# Designing a nanobody against small nuclear ribonucleoprotein E

Target, small nuclear ribonucleoprotein E: MLQSVLLLCFSLSAVLQNLIFRYLQNRSRIQVWLYEQVNMRIEGCIIGFDEYMNLVLDDAEEIHSKTKSRKQLGRIMLKGDNITLLQSVSN

Starting nanobody, numbered sequentially like the target: EVQLVESGGGLVQAGGSLRLSCAASGFTIGSASTYWYRQAPGKEREWVAAITRGGKTFYADSVKGRFTISRDNSKNTVYLQMNSLKPEDTAVYYCNVLRPLGPNDIPDYWGQGTQVTVSS

Computed backbone of the complex, before any changes:
């Protein structure tokens, strides 16, 4: 079952950073929605972050929404400027 | 060669204090974010604290208000000041650094750990 924790749309600041901290602490696998990317998202475990919302994801996968295909990406860094939504994939 | 060496662990009474050090060699510690983790016997490793390249600090709820992470760039070292220690803080403490060398090249480095034991 997917547990959703919706991002507050008005801030990239302390509220967003606390949410990322919770995901890091819980070792939660998350889905990340990117700006201008409506047909795919990135899934992975957060292992690092900074004050600019740049994230390091481990065991990351690219997920295409229509085909449901998954492409292994390994460990990647996502630029915070490209992130629109974070969603937990549940425990 | 990149190395992280933790030190400062030991045996301490409940309510006491310890300061852990994570000394880096082979890179500049201020160029990366540093994380403290701990692992108690029979438990999963858990995150404790972080300090970013910009110096912003974050703490797990279980240690907030008692632990302080800091960095001294002149000594290439990150510290974890642990106050008001409790028996449940007993664990091996590890420092961890992520070095983003490129968008797909982000090696992580771990020290061998330092034991902290808090007696009642």
């Amino acid at each position: 079952m997917l547990q959703s924790v919706l991002l507050l749309c008005f801030s990239l600041s302390a509220v967003l950073q606390n949410l990322i901290f919770r995901y890091l602490q819980n070792r939660s696998r998350i889905q990340v929605w990117l700006y201008e990317q409506v047909n795919m998202r990135i899934e992975g475990c957060i292992i690092g972050f900074d004050e600019y919302m740049n994230l390091v994801l481990d065991d990351a996968e690219e997920i295409h929404s229509k085909t449901k295909s998954r492409k292994q990406l390994g460990r990647i860094m996502l630029k915070g400027d490209n992130i629109t939504l974070l969603q937990s994939v549940s425990n | 060669e990149v190395q992280l060496v933790e030190s400062g662990g030991g045996l301490v009474q409940a309510g006491g204090s310890l300061r852990l050090s994570c000394a880096a060699s082979g890179f500049t510690i201020g160029s990366a974010s540093t994380y403290w983790y701990r692992q108690a016997p029979g438990k999963e490793r858990e995150w404790v604290a972080a300090i970013t390249r910009g110096g912003k600090t974050f703490y797990a709820d279980s240690v907030k208000g008692r632990f302080t992470i800091s960095r001294d760039n002149s000594k290439n070292t990150v510290y974890l000041q642990m106050n008001s220690l409790k028996p449940e803080d007993t664990a091996v403490y590890y420092c961890n650094v992520l070095r983003p060398l490129g968008p797909n090249d982000i090696p992580d480095y771990w020290g061998q750990g330092t034991q902290v034991t808090v007696s009642s």

All structures and outcomes here are computed predictions, not measurements.

## The binder's CDR3 loop

Problem: Binder Pro103 makes a backbone-to-backbone hydrogen bond with target Met77. How would predicted binding shift with P103Q?

Solution: It would probably not shift, so the starting design remains the baseline. Gln103 keeps the bond, which needs no side-chain atoms.

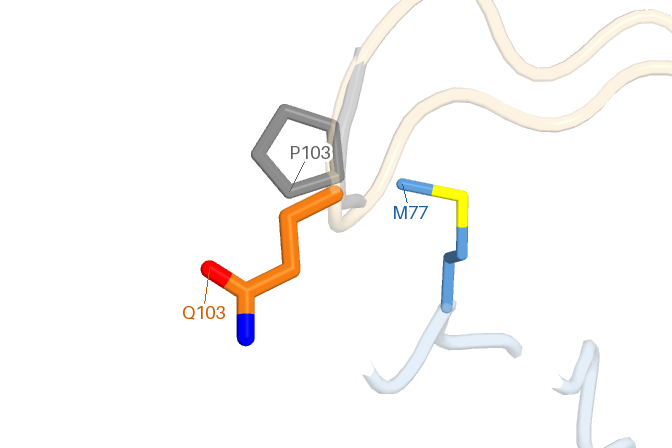
P103Q near target Met77, with the old side chain gray, the new one orange and the target blue. Throughout, dashed lines are the polar contacts of just the one model drawn; only those that persist from model to model count as bonds in the text.

Problem: In CDR3, Leu98 rests against target Ile47 and Val56, Pro103 bonds to Met77, and Pro107 grazes Arg75. Ile106 contacts target Val56, Arg75, Ile76 and Met77, and its backbone hydrogen-bonds to Arg75. Does L98F/P103G/I106L/P107E improve predicted recognition?

Solution: No, it worsens greatly, and the mutant cannot be placed reliably. Reshaping two hydrophobic contacts while removing two loop-stiffening prolines may be too disruptive.

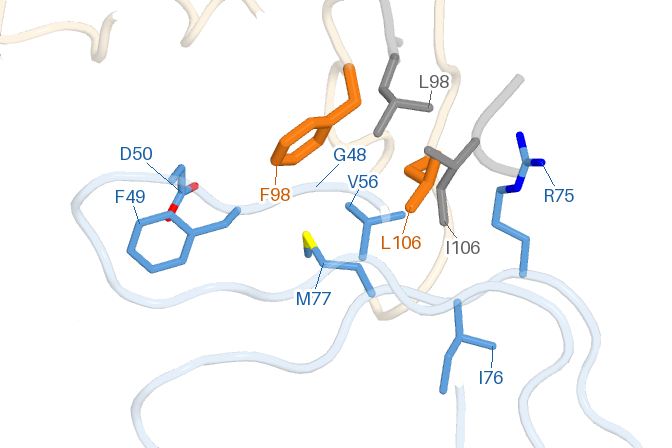
L98F and I106L beside target Gly48, Phe49, Asp50, Val56 and Arg75 to Met77.

## CDR2 and its neighboring loops

Problem: Tyr59 in CDR2 only brushes Phe21 on a target helix. Is the Y59D mutant expected to bind more tightly than the baseline?

Solution: No, about as tightly, and the baseline stands. Asp59 makes no lasting contact, suggesting that this position contributes little.

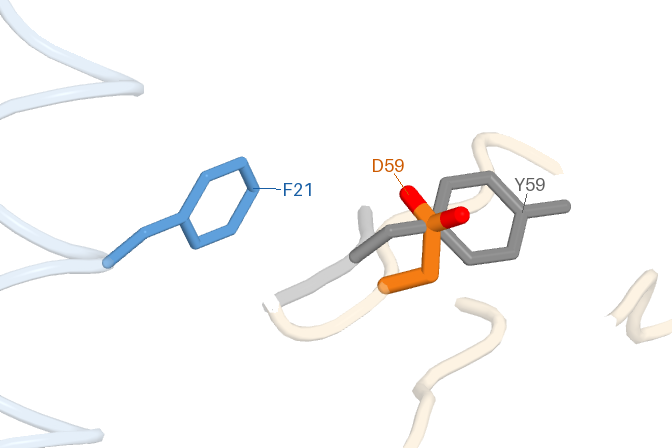
Y59D near target Phe21.

Problem: Tyr35 in CDR1 lies against target Gly48 and Phe49, hydrogen-bonding to the Phe49 backbone. Thr52 in CDR2 touches target Asp50 and hydrogen-bonds to Glu51. CDR3's Pro103 and Ile106 both meet target Met77. Does Y35V/T52A/P103F/I106S lose predicted affinity?

Solution: Yes, affinity is predicted to fall, and the binding position becomes uncertain. Losing two hydroxyl groups and a hydrophobic contact could each contribute.

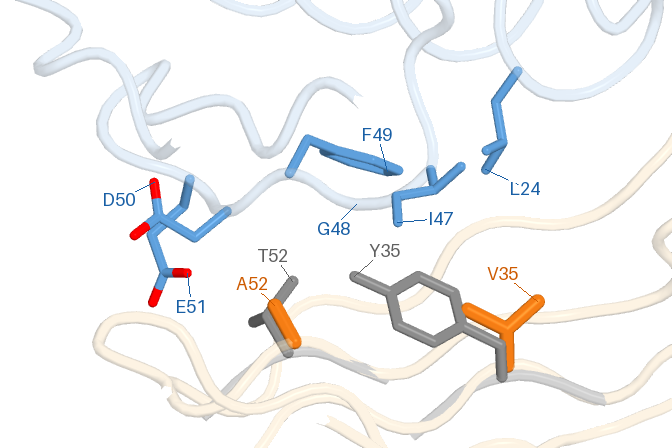
Y35V and T52A overlaid on the baseline pose, near target Leu24 and Ile47 to Glu51.

Problem: Binder Thr52 and the Gly54 backbone hydrogen-bond to target Glu51. Binder Phe58 meets target Gln17 and Phe49, while Leu98 covers Ile47 and Val56. How would predicted binding shift with T52P/G54R/F58Y/L98K?

Solution: It would likely weaken sharply, with no dependable placement. Proline may distort CDR2, and lysine brings charge to a hydrophobic patch, but the causes cannot be separated.

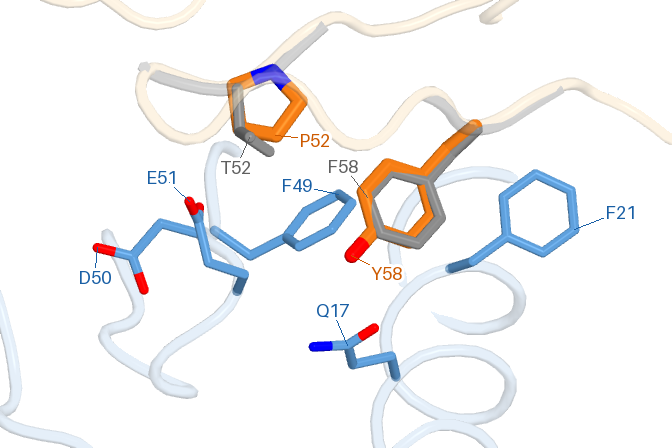
T52P and F58Y overlaid on the baseline pose, near target Gln17, Phe21 and Phe49 to Glu51.

Problem: Ala32 in CDR1 makes no lasting contact, and Lys56 in CDR2 skims target Gln17 and Glu51. Binder Phe58 leans on target Gln17 and Phe49, and Ile106 on Val56 and Arg75 to Met77. Does A32I/K56L/F58D/I106F improve modelled recognition?

Solution: No, it becomes far poorer, and the complex is too uncertain to read. A charge at 58 or extra bulk at 106 could be responsible.

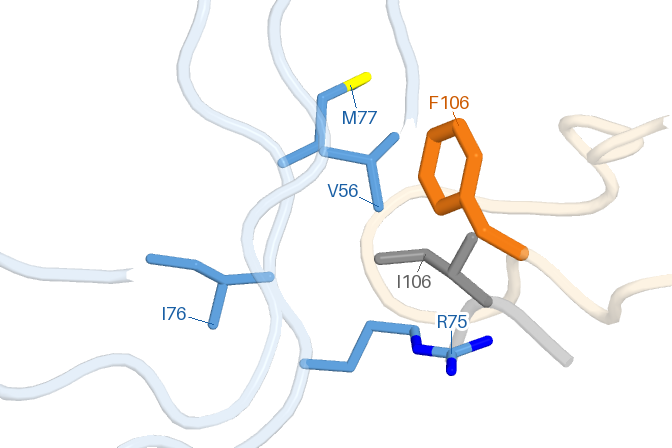
I106F beside target Val56, Arg75, Ile76 and Met77.

Problem: Binder Lys56 lies just within reach of target Gln17 and Glu51. Is the K56R mutant predicted to bind more tightly than the baseline?

Solution: No, about equally, so it is not kept. Arg56 settles against Glu51, but exchanging one positive side chain for another apparently adds little.

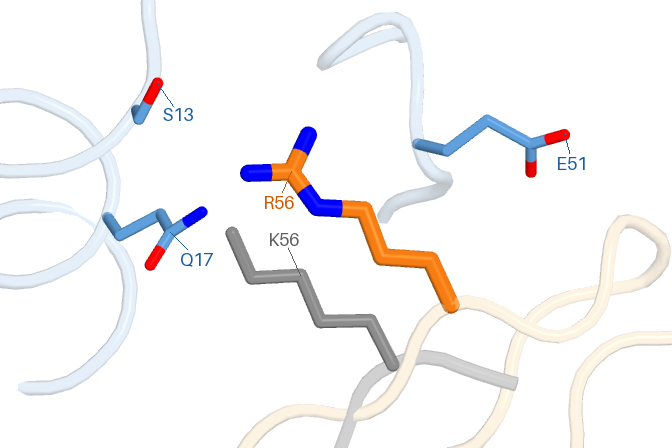
K56R near target Ser13, Gln17 and Glu51.

## The loops facing the target's strands

Problem: In CDR3, Asp108 forms a salt bridge with target Arg75, and Pro103 bonds to the Met77 backbone. Does P103Q/D108S lose predicted affinity?

Solution: No, it gains predicted affinity and becomes the baseline. Gln103 keeps the backbone bond, Ser108 only grazes Arg75, and binder Phe58 loses target Gln17. P103Q alone was neutral, which points to D108S or the pairing. The contacts do not explain the gain.

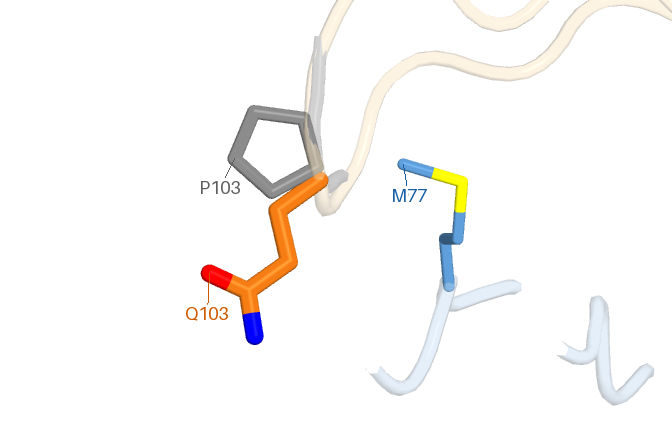
P103Q beside target Met77.

Problem: Leu98 in CDR3 spans Ile47 and Val56 on the target's strands. How would predicted binding shift with L98Y?

Solution: It would likely weaken. Tyr98 keeps Ile47 but loses Val56, while binder Tyr35 stops packing against target Phe49 and Lys56 leaves Glu51. New hydrogen bonds from binder Ser33 and Gly54 do not compensate. The ring probably fits this patch less well than leucine.

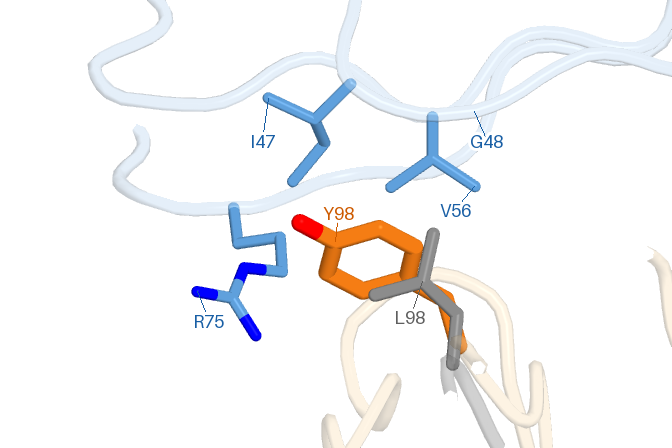
L98Y among target Ile47, Gly48, Val56 and Arg75.

Problem: Ser33 in CDR1 and Thr57 in CDR2 make no lasting contacts. Binder Lys56 now rests on target Glu51, and Pro100 in CDR3 brushes Met77. Does S33G/K56Y/T57P/P100I improve predicted recognition?

Solution: Yes, it improves, and all four substitutions join the baseline. Tyr56 lies against Glu51, Ile100 lightly touches target Val56 and Met77, and Gly33 and Pro57 still make no steady contact. Framework Trp47 gains target Phe49, and Gln103 adds a hydrogen bond to the Met77 backbone. The loops may sit better, but no single substitution can be credited.

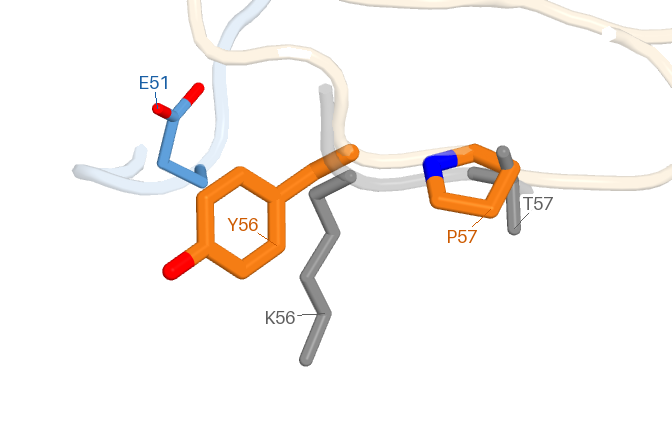
K56Y and T57P near target Glu51.

## The surface around target Phe49 and Glu51

Problem: Binder Tyr35 covers target Gly48 and Phe49 and hydrogen-bonds to the Phe49 backbone. Is the Y35D mutant expected to bind more tightly than the baseline?

Solution: No, it is expected to bind far less tightly, and no reliable arrangement emerges. Short, charged aspartate probably replaces neither the ring's surface nor the hydroxyl's reach.

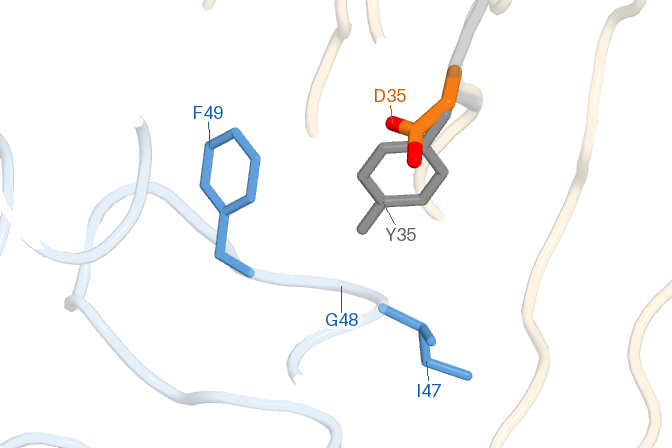
Y35D overlaid on the baseline pose, beside target Ile47, Gly48 and Phe49.

Problem: Phe58 in CDR2 now nestles against target Phe21, Phe49 and Glu51. Does F58L lose predicted affinity?

Solution: Yes, the predicted loss is large. Leu58 retains only Phe49, and binder Tyr35, Trp47 and Ala50 all stop packing against that residue. New salt bridges, from binder Arg53 to target Asp50 and binder Asp61 to target Arg22, do not rescue it. The phenyl ring seems to hold an aromatic cluster together.

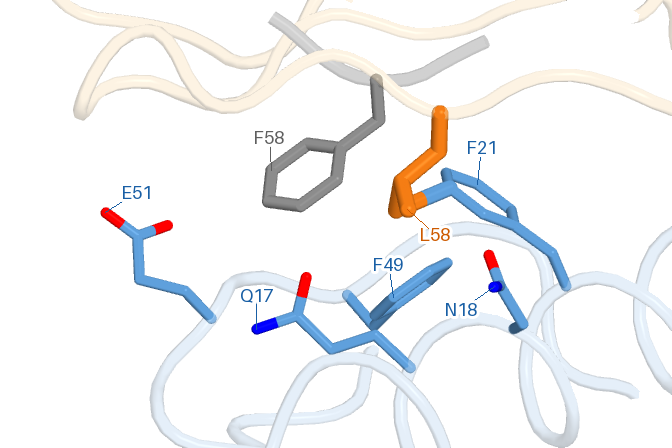
F58L among target Gln17, Asn18, Phe21, Phe49 and Glu51.

Problem: Thr52 in CDR2 sits against target Asp50 and hydrogen-bonds to Glu51. How would predicted binding shift with T52H?

Solution: It would likely weaken greatly. His52 touches both acidic residues but loses the hydrogen bond, and binder Tyr35 and Trp47 no longer pack against target Phe49. Binder Arg53 gains a salt bridge to Asp50 and Gly54 a backbone bond to Glu51, yet the larger ring probably disturbs the surrounding fit.

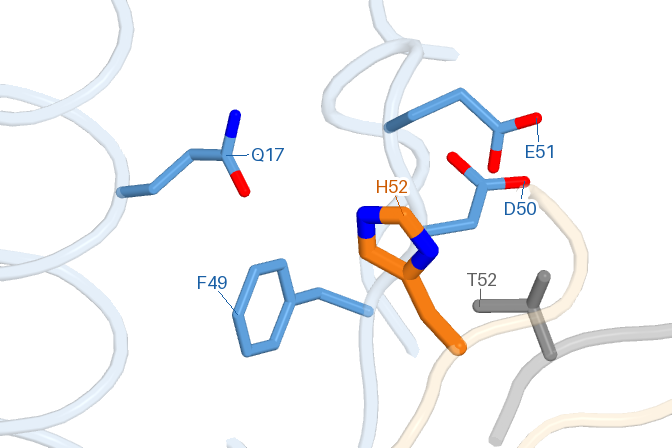
T52H near target Gln17, Phe49, Asp50 and Glu51.

Problem: Binder Tyr35 offers target Gly48 and Phe49 both a flat ring and a hydrogen-bonding tip. Does Y35Q improve modelled recognition?

Solution: No, it worsens markedly. Gln35 bonds to the target's Ile47 backbone instead, the binder shifts, and Trp47 loses its backbone bond to target Gln25. Together with Y35D, this suggests that a polar group cannot stand in for tyrosine.

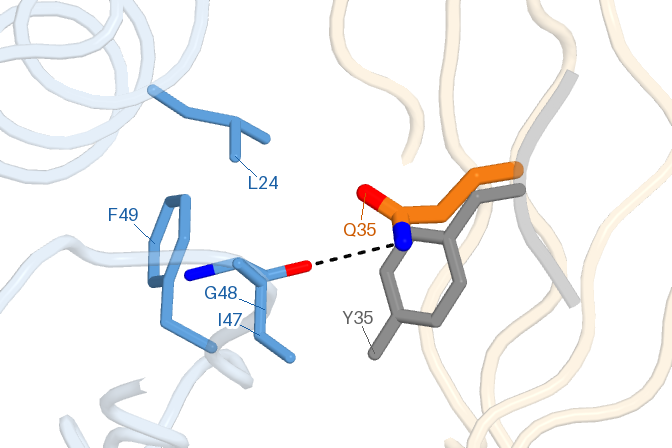
Y35Q near target Leu24, Ile47, Gly48 and Phe49.

## The strand at target Ile76 and Met77

Problem: Gln103 in CDR3 hydrogen-bonds to the target's Met77 backbone through both its own backbone and its side chain. Is the Q103W mutant predicted to bind more tightly than the baseline?

Solution: Yes, it is predicted to bind more tightly and becomes the baseline. Trp103 keeps the backbone bond and lays its ring against target Ile76. This hydrophobic contact probably outweighs the lost side-chain bond.

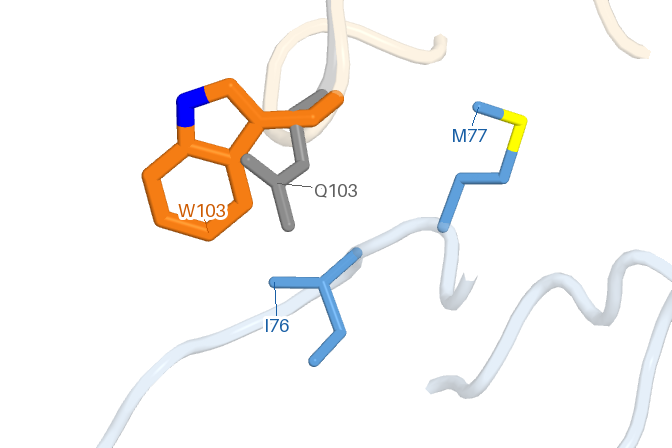
Q103W beside target Ile76 and Met77.

Problem: Gly54 in CDR2 now just grazes target Glu51. Ile106 in CDR3 fits among target Val56, Arg75, Ile76 and Met77, with a backbone bond to Arg75. Does G54N/I106Y lose predicted affinity?

Solution: Yes, predicted affinity drops steeply, and the binder's position becomes unclear. Tyrosine may crowd the site, or CDR2 may need glycine's flexibility.

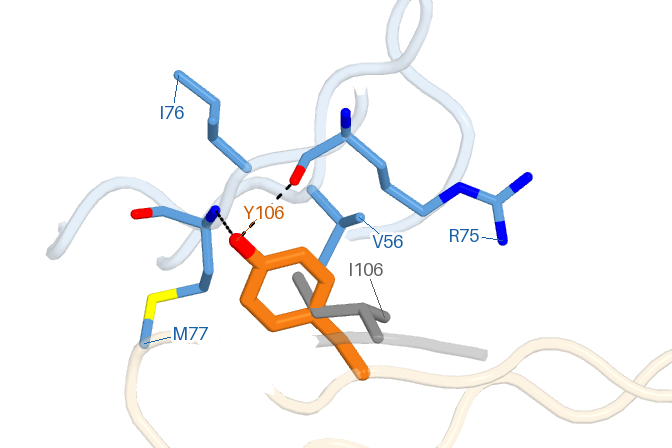
I106Y beside target Val56, Arg75, Ile76 and Met77.

## What the target asks of a binder

The best design carries S33G/K56Y/T57P/P100I/P103W/D108S. It is predicted to bind far better than the start, with moderate confidence in its interface.

Its sequence: EVQLVESGGGLVQAGGSLRLSCAASGFTIGSAGTYWYRQAPGKEREWVAAITRGGYPFYADSVKGRFTISRDNSKNTVYLQMNSLKPEDTAVYYCNVLRILGWNDIPSYWGQGTQVTVSS

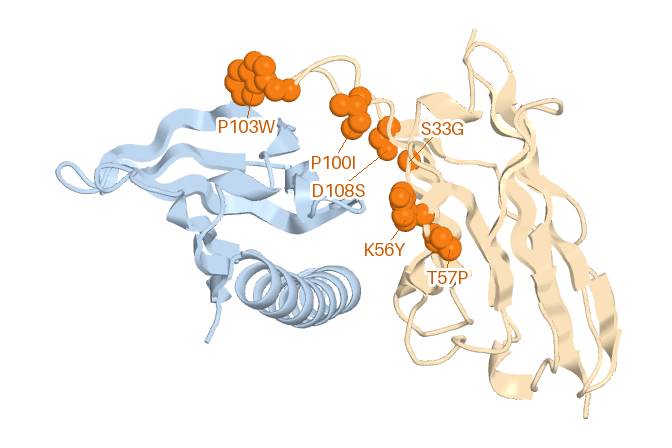
The final complex, with the target pale blue, the binder pale orange and side chains that differ from the start as orange spheres.

The predictions favor an aromatic cluster around target Phe49. Binder Tyr35 supplies a ring and a hydrogen bond, while Phe58 and Trp47 also reach target Phe21. At the target's Asp50 and Glu51, they favor small, hydrogen-bonding Thr52, with Tyr56 accepted nearby. In the final model, framework Glu44 and Arg45 also engage target Arg27, though neither was varied.

On the target's strands, the predictions favor aliphatic Leu98 against Ile47 and Val56, and Trp103 against Ile76 with its backbone bonded to Met77. Ile106 is worth keeping, since every mutant replacing it fared worse, although always alongside other substitutions. Binder position 59 tolerates change, and the Asp108 salt bridge appears dispensable.

They disfavor removing the rings at binder positions 35 and 58, placing bulky rings at 52 or 98, and trading the packing around target Phe49 for new salt bridges.